Scientist: How does an antibody grip a mostly helical site where methionines, leucines and isoleucines lie among lysines and glutamates? It has to cover nonpolar surface while accommodating charges that prefer water.

The target is a DUF721 domain-containing protein from a Bacteroidota bacterium: MKKGNQKTLGDAIEEYLKAFRLDGKLAETRAISSWEKLMGPAISKHTKSIYIKNKTLYISFDSAVLRKELSFAKDKIKSMLNKEAGIEVITEVFLS

The starting antibody Fv is: VH: EVQLQQSGAELVKPGASVKLSCKASGYTFSFVEMHWVKQRPGQGLEWIGLIYPLLGEAYYNEKFKTRATLTVDKSSSTAYMQLSSLTSEDSAVYYCARAVVLEYGSGMDVWGTGTTVTVSS VL: QIVLTQSPALMAASPGEKVTITCSVSSSVSTSFLHWYQQKSETSPKPWIYGASNLASGVPIRFSGSGSGTSYSLTISSLEAEDAATYYCQQSWSSPYTFGGGTKLEIK

Modelled complex:
Amino acid sequence: MKKGNQKTLGDAIEEYLKAFRLDGKLAETRAISSWEKLMGPAISKHTKSIYIKNKTLYISFDSAVLRKELSFAKDKIKSMLNKEAGIEVITEVFLS
Amino acid sequence: EVQLQQSGAELVKPGASVKLSCKASGYTFSFVEMHWVKQRPGQGLEWIGLIYPLLGEAYYNEKFKTRATLTVDKSSSTAYMQLSSLTSEDSAVYYCARAVVLEYGSGMDVWGTGTTVTVSS
Amino acid sequence: QIVLTQSPALMAASPGEKVTITCSVSSSVSTSFLHWYQQKSETSPKPWIYGASNLASGVPIRFSGSGSGTSYSLTISSLEAEDAATYYCQQSWSSPYTFGGGTKLEIK
Repeated sequence: MKKGNQKTLGDAIEEYLKAFRLDGKLAETRAISSWEKLMGPAISKHTKSIYIKNKTLYISFDSAVLRKELSFAKDKIKSMLNKEAGIEVITEVFLS
Repeated sequence: EVQLQQSGAELVKPGASVKLSCKASGYTFSFVEMHWVKQRPGQGLEWIGLIYPLLGEAYYNEKFKTRATLTVDKSSSTAYMQLSSLTSEDSAVYYCARAVVLEYGSGMDVWGTGTTVTVSS
Repeated sequence: QIVLTQSPALMAASPGEKVTITCSVSSSVSTSFLHWYQQKSETSPKPWIYGASNLASGVPIRFSGSGSGTSYSLTISSLEAEDAATYYCQQSWSSPYTFGGGTKLEIK
């Protein structure tokens, strides 16, 4: 048995950071998995890739018309996906 | 004010086709879904399908897929539903209904006035 | 196909009473994709509650919605005569989108 169950301040900080990162990744997954349901079949069909990196949402489309239309809705996209995530996982949206 | 004006009542014979219209006003026709819903007299609501006007792409309830065709004319902001091979079971009120993409699961926030279709021999 | 079963199919209640209408969903849906519509005789349905709990514009605050997963409800805290209508739940989670069979609410 360890010398009691005492944790250093550094150990407690490290455990907190791991839990925080895991919760963040689960929230990102919830946001991304909601995309098809939130956007409907047409937008989902034309979405070629979608992922989050460093709180930036990256989405690519195979339709320039759709990409242009959605560029006017970046704030709504961000707000809806963060709501599905339960926390703020997105601060910027990049469309390609 | 957002409005959906539907075409007038139709009286048709079995086996015929009908084309219903739904003219949208008060918003841009892109960035929304236009849904079509059937209601038989004294009965509930049945989803036929939707069209995404920006792309002109339609998605159907399998029950209607072989007989229904959804189209749009973006220049006149008008959606259409054509229903073929009509039977007495198709006698109903047909609604168009708008859903805005990026709003609470695309609930239908504006409904048209409805078009009554009567199929009689 | 997701089946929505509303209960009761028909009810009557007196002005001032609390009314609860339920919608049972055959498989779990996210609350964002469960909606309610009000329809009065000879008129088009009206959006009433969307995303399970959000009141549509113009809906009186005596209405509320709740639920999650497979069980949802619409509640009227104090019934008024104008609330006599048929109420439909609807899911937009999975195609084909489906409606409940309706609950017809009458005033005693």

Colleague: Every structure and binding effect here is predicted, not measured. H: and L: mark the antibody's heavy and light chains, target residues have no prefix, and numbering is sequential along each chain. Each mutant is compared with the parent sequence, the best design so far.

Scientist: What happens with H:Y52F and H:L55Q in CDR-H2, plus L:S32L in CDR-L1?

Colleague: Predicted affinity decreases sharply. In the parent sequence, H:Tyr52 rests against Ala42 and Ile43, H:Leu55 meets His46, and L:Ser32 hydrogen-bonds to Glu84. Leucine cannot make that side-chain bond, but the mutant cannot be placed reliably on the target, so the cause stays open.

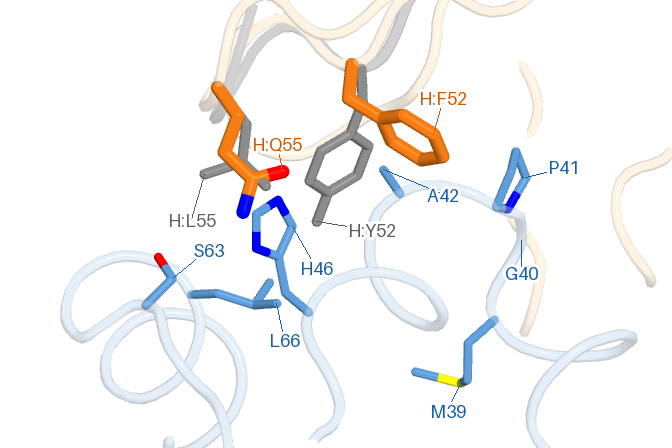
H:Y52F and H:L55Q are overlaid on the parent pose near Ala42 and His46, with old side chains gray, new ones orange and target residues blue. In every panel, a dashed line is a polar contact in that particular model; the text counts only contacts that most of the models share.

Scientist: And H:S30H in CDR-H1 with H:L102S in CDR-H3?

Colleague: That pair decreases predicted affinity. H:Leu102 nestles among Met39, Lys76, Ile77 and Met80, whereas serine only grazes Met80. H:Val101 picks up Met80, and position H:30 loses a faint touch on Glu69. Serine is probably too small and polar for this largely hydrophobic patch.

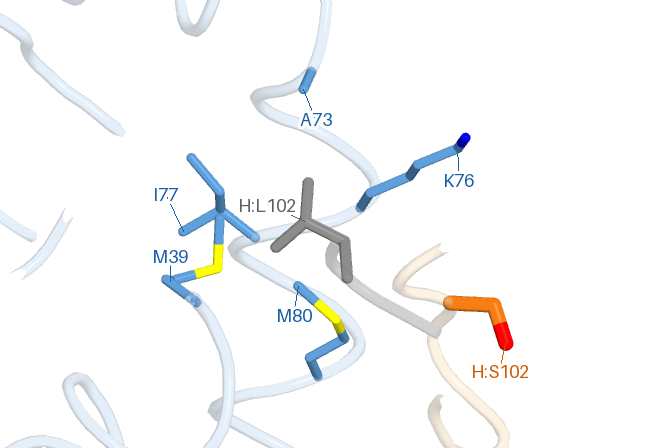
H:L102S is shown with Met39, Lys76, Ile77 and Met80.

Scientist: What about H:S30T and H:F31Y, with H:G107F in CDR-H3?

Colleague: Predicted affinity decreases. H:Phe31 lies against Glu69, Leu70 and Ala73, but tyrosine merely brushes Glu69, perhaps because its hydroxyl is awkward to bury. Neither H:Thr30 nor H:Phe107 holds a contact, and H:Leu102 loses Ile77.

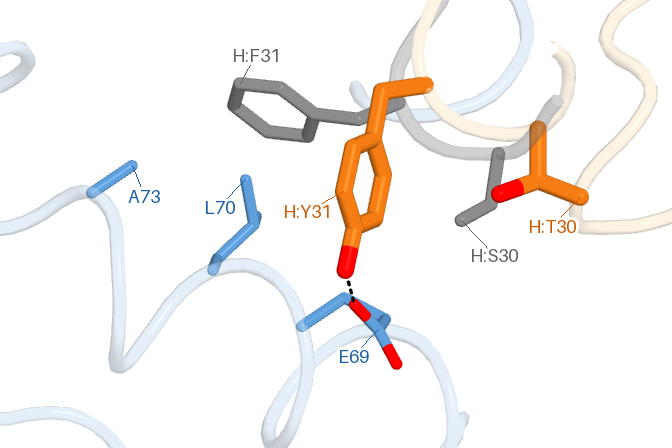
H:F31Y and H:S30T appear beside Glu69, Leu70 and Ala73.

Scientist: How do H:E57V in CDR-H2 and L:S94R in CDR-L3 fare?

Colleague: There is a large decrease in predicted affinity. H:Glu57 leans on His46 and hydrogen-bonds to it, while L:Ser94 skims Lys37. Valine's inability to form that bond may matter, but there is no dependable pose to confirm it.

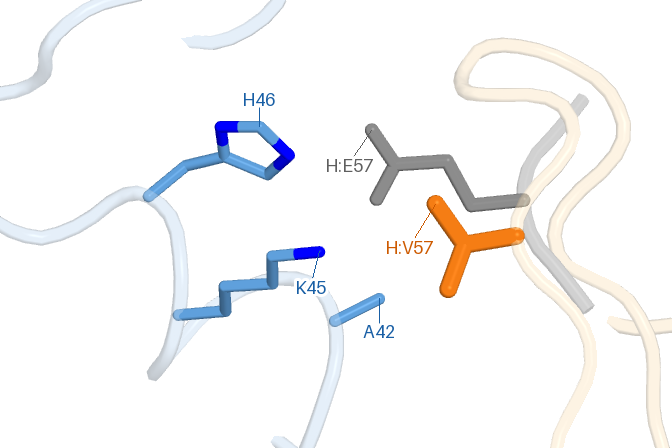
H:E57V is drawn with Ala42, Lys45 and His46.

Scientist: What do H:S106N in CDR-H3 and L:F33L in CDR-L1 do?

Colleague: They increase predicted affinity, and this mutant becomes the parent sequence. H:Ser106 hardly reaches Leu38, whereas the longer asparagine hydrogen-bonds to its backbone. L:Leu33 keeps phenylalanine's contacts with Lys37 and Leu38, though H:Tyr52 loses Ile43. The new bond is a plausible cause, but neither mutation appears alone.

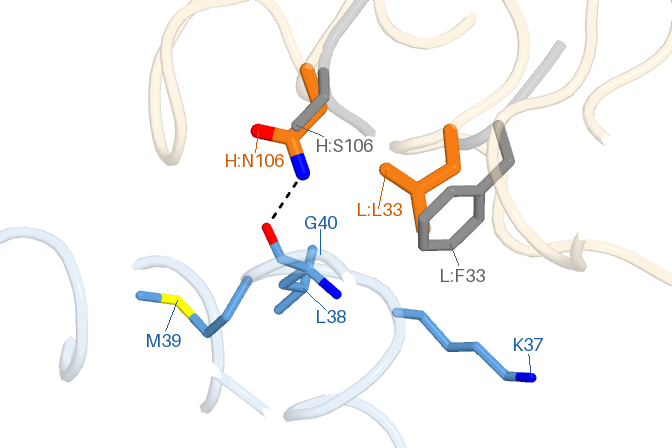
L:F33L and H:S106N are shown around Lys37, Leu38 and Met39.

Scientist: Suppose the mutations are H:L50Q and H:L55I in CDR-H2, and H:E103L in CDR-H3?

Colleague: Predicted affinity decreases steeply. H:Glu103 forms a salt bridge with Lys76, which the uncharged leucine scarcely touches. H:Gln50 still meets Pro41, but brings a polar amide to a nonpolar ring, and position H:55 trades His46 for Ala42. Any of these could contribute.

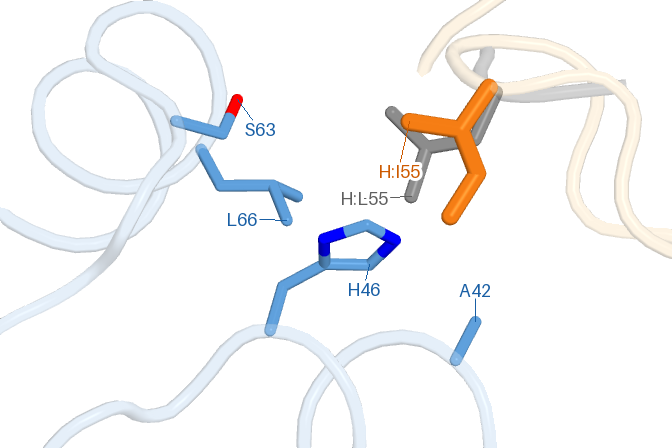
H:L55I appears with Ala42, His46, Ser63 and Leu66.

Scientist: And H:Y59R in CDR-H2 together with L:L33K?

Colleague: They greatly decrease predicted affinity. H:Tyr59 covers Pro41 and Ala42; arginine keeps only Pro41 and puts positive charge near Lys45. L:Lys33 retains Leu38 but loses Lys37, and the bond from L:Ser32 to Glu84 disappears. Repulsion from the target's lysines may outweigh the packing gained by H:Tyr52 and H:Glu57.

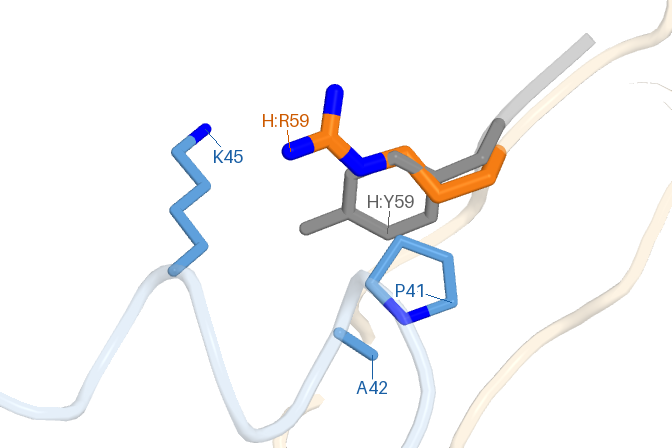
H:Y59R is drawn beside Pro41, Ala42 and Lys45.

Scientist: What comes of H:Y52I, H:Y59I and L:L33W?

Colleague: A decrease in predicted affinity, which the contacts do not readily explain. L:Trp33 keeps leucine's partners, reaches Glu84 and hydrogen-bonds to the Lys37 backbone. H:Ile59 retains Pro41 and Ala42, position H:52 exchanges Leu66 for Ile43, and H:Phe31 gains hydrophobic contacts, although H:Leu50 leaves Pro41. Added contacts alone are no guarantee of improvement.

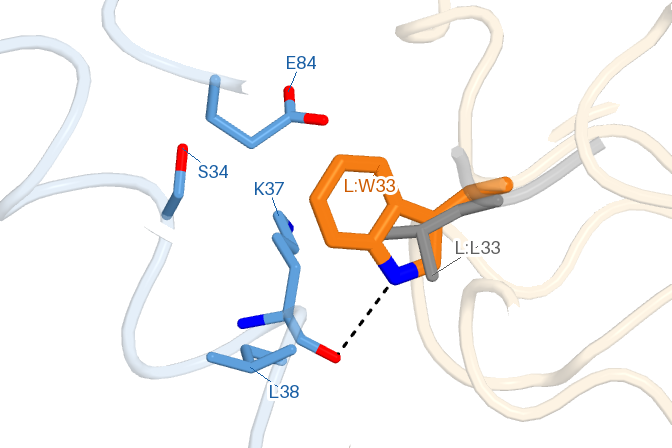
L:L33W is shown with Lys37, Leu38 and Glu84.

Scientist: How about H:E57T, with L:S94R and L:Y97K in CDR-L3?

Colleague: Predicted affinity decreases. H:Thr57 preserves a hydrogen bond to His46 but now rests on Ala42. L:Arg94, like serine, only skims Lys37, and L:Lys97 loses tyrosine's light touch on Gly40 and Pro41. Meanwhile H:Tyr52 regains Ile43 and H:Tyr59 bonds to the Pro41 backbone. Each mutation makes the antibody more positive, which may be unfavorable near these lysines.

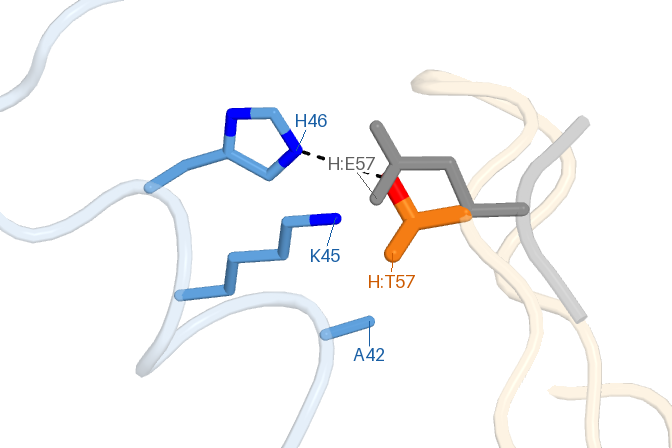
H:E57T appears alongside Ala42, Lys45 and His46.

Scientist: What happens with H:F31K, plus H:V101I in CDR-H3 and L:W93Y in CDR-L3?

Colleague: Predicted affinity increases, and all three enter the parent sequence. H:Phe31 by now lies only against Glu69; lysine keeps that contact and adds a salt bridge. H:Ile101 holds Ile43 but loses Met39, and L:Tyr93 meets Lys37 as tryptophan does. H:Leu54 also gains Glu69, and H:Tyr59 gains Lys45. The charge pairing may help, though its share cannot be separated.

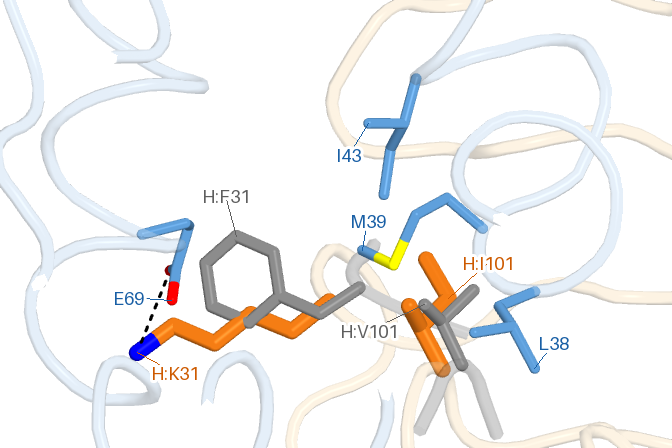
H:V101I and H:F31K are drawn with Met39, Ile43 and Glu69.

Scientist: And H:K31L and H:E33D in CDR-H1, combined with H:Y52F?

Colleague: This mutant increases predicted affinity and becomes the parent sequence. H:Leu31 gives up the salt bridge but lies against both Glu69 and Leu70. Where H:Tyr52 meets just Ala42, phenylalanine also reaches Ile43 and Leu66. H:Leu54 gains Leu66 too, while position H:33 loses a marginal contact with Met39. Better hydrophobic coverage seems to repay the lost charge pair. H:Y52F also belongs to the first mutant, so a poor combination need not condemn each member.

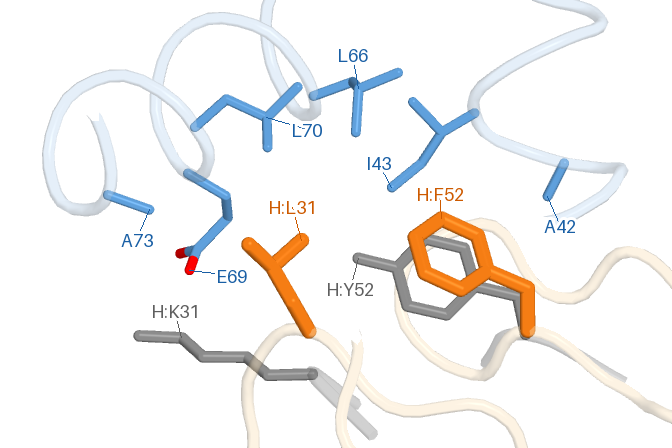
H:Y52F and H:K31L are shown among Ala42, Ile43, Leu66, Glu69 and Leu70.

Scientist: What about H:E103N with L:S92I in CDR-L3?

Colleague: Predicted affinity decreases. H:Asn103 touches Lys76 without glutamate's salt bridge, and L:Ile92 is as marginal to Lys37 as serine. H:Asn106 also loses its bond to the Leu38 backbone, so the cost may come from losing these polar links together.

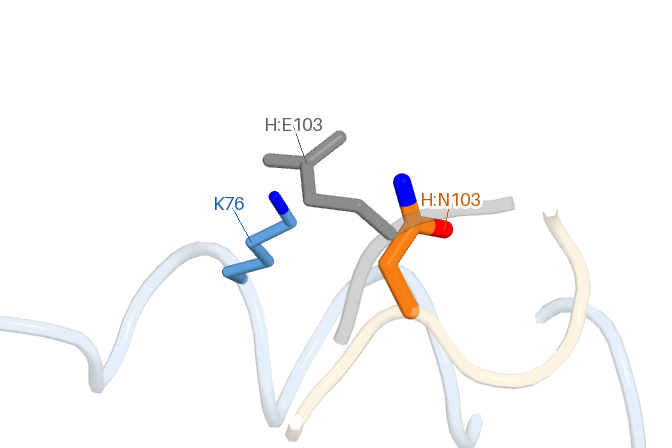
H:E103N is drawn beside Lys76.

Scientist: And if H:E103N comes with L:S95T in CDR-L3 instead?

Colleague: Predicted affinity is about unchanged, and the parent sequence stays. Here asparagine hydrogen-bonds to Lys76, apparently standing in for the salt bridge. Neither residue at L:95 engages the target consistently. This suggests that losing the charge does not by itself explain the previous decrease.

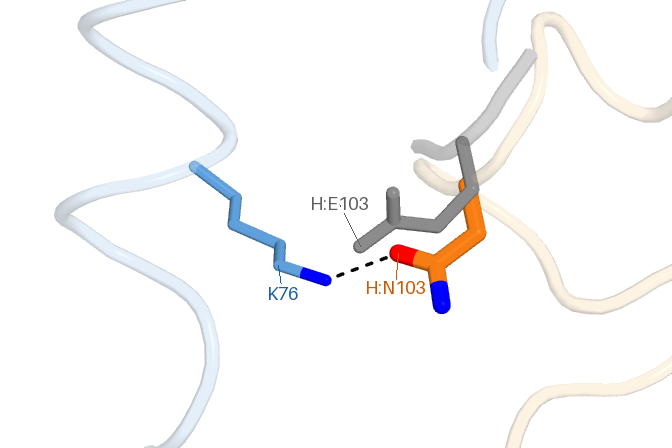
H:E103N appears with Lys76.

Scientist: What of H:E103N with H:F29D in CDR-H1 and H:G56D in CDR-H2?

Colleague: Predicted affinity holds roughly level, so none is kept. Asparagine again hydrogen-bonds to Lys76. Positions H:29 and H:56 make no lasting target contact before or after, and H:Ser30 gains a hydrogen bond to Glu69 without evident net benefit.

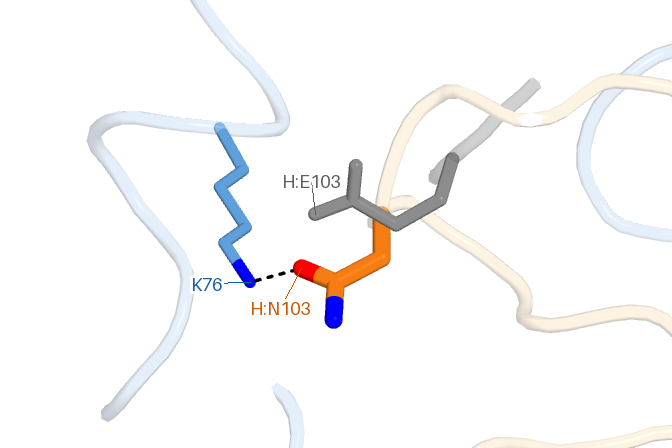
H:E103N is shown next to Lys76.

Scientist: How do H:F52M and H:Y59P fare?

Colleague: Predicted affinity decreases sharply. H:Met52 keeps Ala42 but loses Ile43 and Leu66, and H:Pro59 keeps Pro41 but loses Ala42. A new salt bridge from H:Glu57 to Lys45 does not compensate. The aromatic rings probably cover this surface better, and proline may also strain the antibody's backbone.

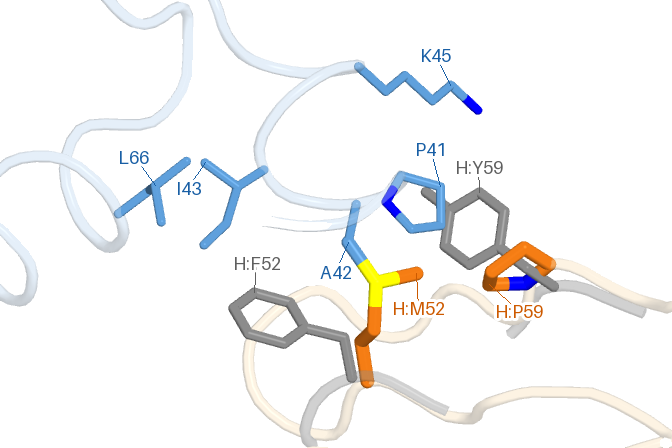
H:F52M and H:Y59P are drawn with Pro41, Ala42, Ile43, Lys45 and Leu66.

Scientist: Which design is best overall?

Colleague: The one carrying H:F31L, H:E33D, H:Y52F, H:V101I, H:S106N, L:F33L and L:W93Y relative to the start. Its predicted affinity is far higher, and its interface is modelled with confidence.

Its sequence is: VH: EVQLQQSGAELVKPGASVKLSCKASGYTFSLVDMHWVKQRPGQGLEWIGLIFPLLGEAYYNEKFKTRATLTVDKSSSTAYMQLSSLTSEDSAVYYCARAVILEYGNGMDVWGTGTTVTVSS VL: QIVLTQSPALMAASPGEKVTITCSVSSSVSTSLLHWYQQKSETSPKPWIYGASNLASGVPIRFSGSGSGTSYSLTISSLEAEDAATYYCQQSYSSPYTFGGGTKLEIK

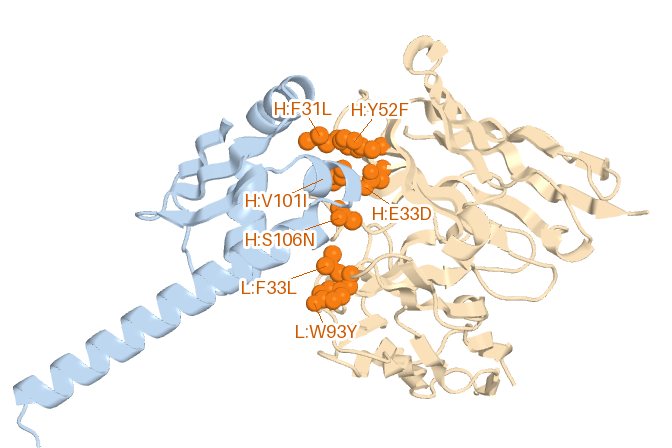
The whole final complex shows the target in pale blue and the antibody in pale orange, with side chains that differ from the start as orange spheres.

Scientist: So what does this target want from a binder?

Colleague: The predictions favor broad nonpolar coverage: leucine at H:102 among Met39, Lys76, Ile77 and Met80, isoleucine at H:101 on Met39 and Ile43, and phenylalanine at H:52 across Ala42, Ile43 and Leu66. Tyrosine at H:59 covers Pro41 and Ala42, and leucines at H:31, H:50, H:54 and H:55 extend the surface. L:Leu33 and L:Tyr93 lie against Lys37, with the leucine also reaching Leu38.

Around that, they favor matched polar partners: H:Asn106 for the Leu38 backbone, H:Glu57 for His46, L:Ser30 and L:Ser32 for Glu84, and glutamate or a hydrogen-bonding asparagine at H:103 for Lys76. Because the mutations come in groups, each preference is an inference. With that caution, the predictions argue against a small polar residue at H:102, removing the aromatic rings at H:52 and H:59, leaving Lys76 without a polar partner, and adding positive charge near Lys37 or Lys45.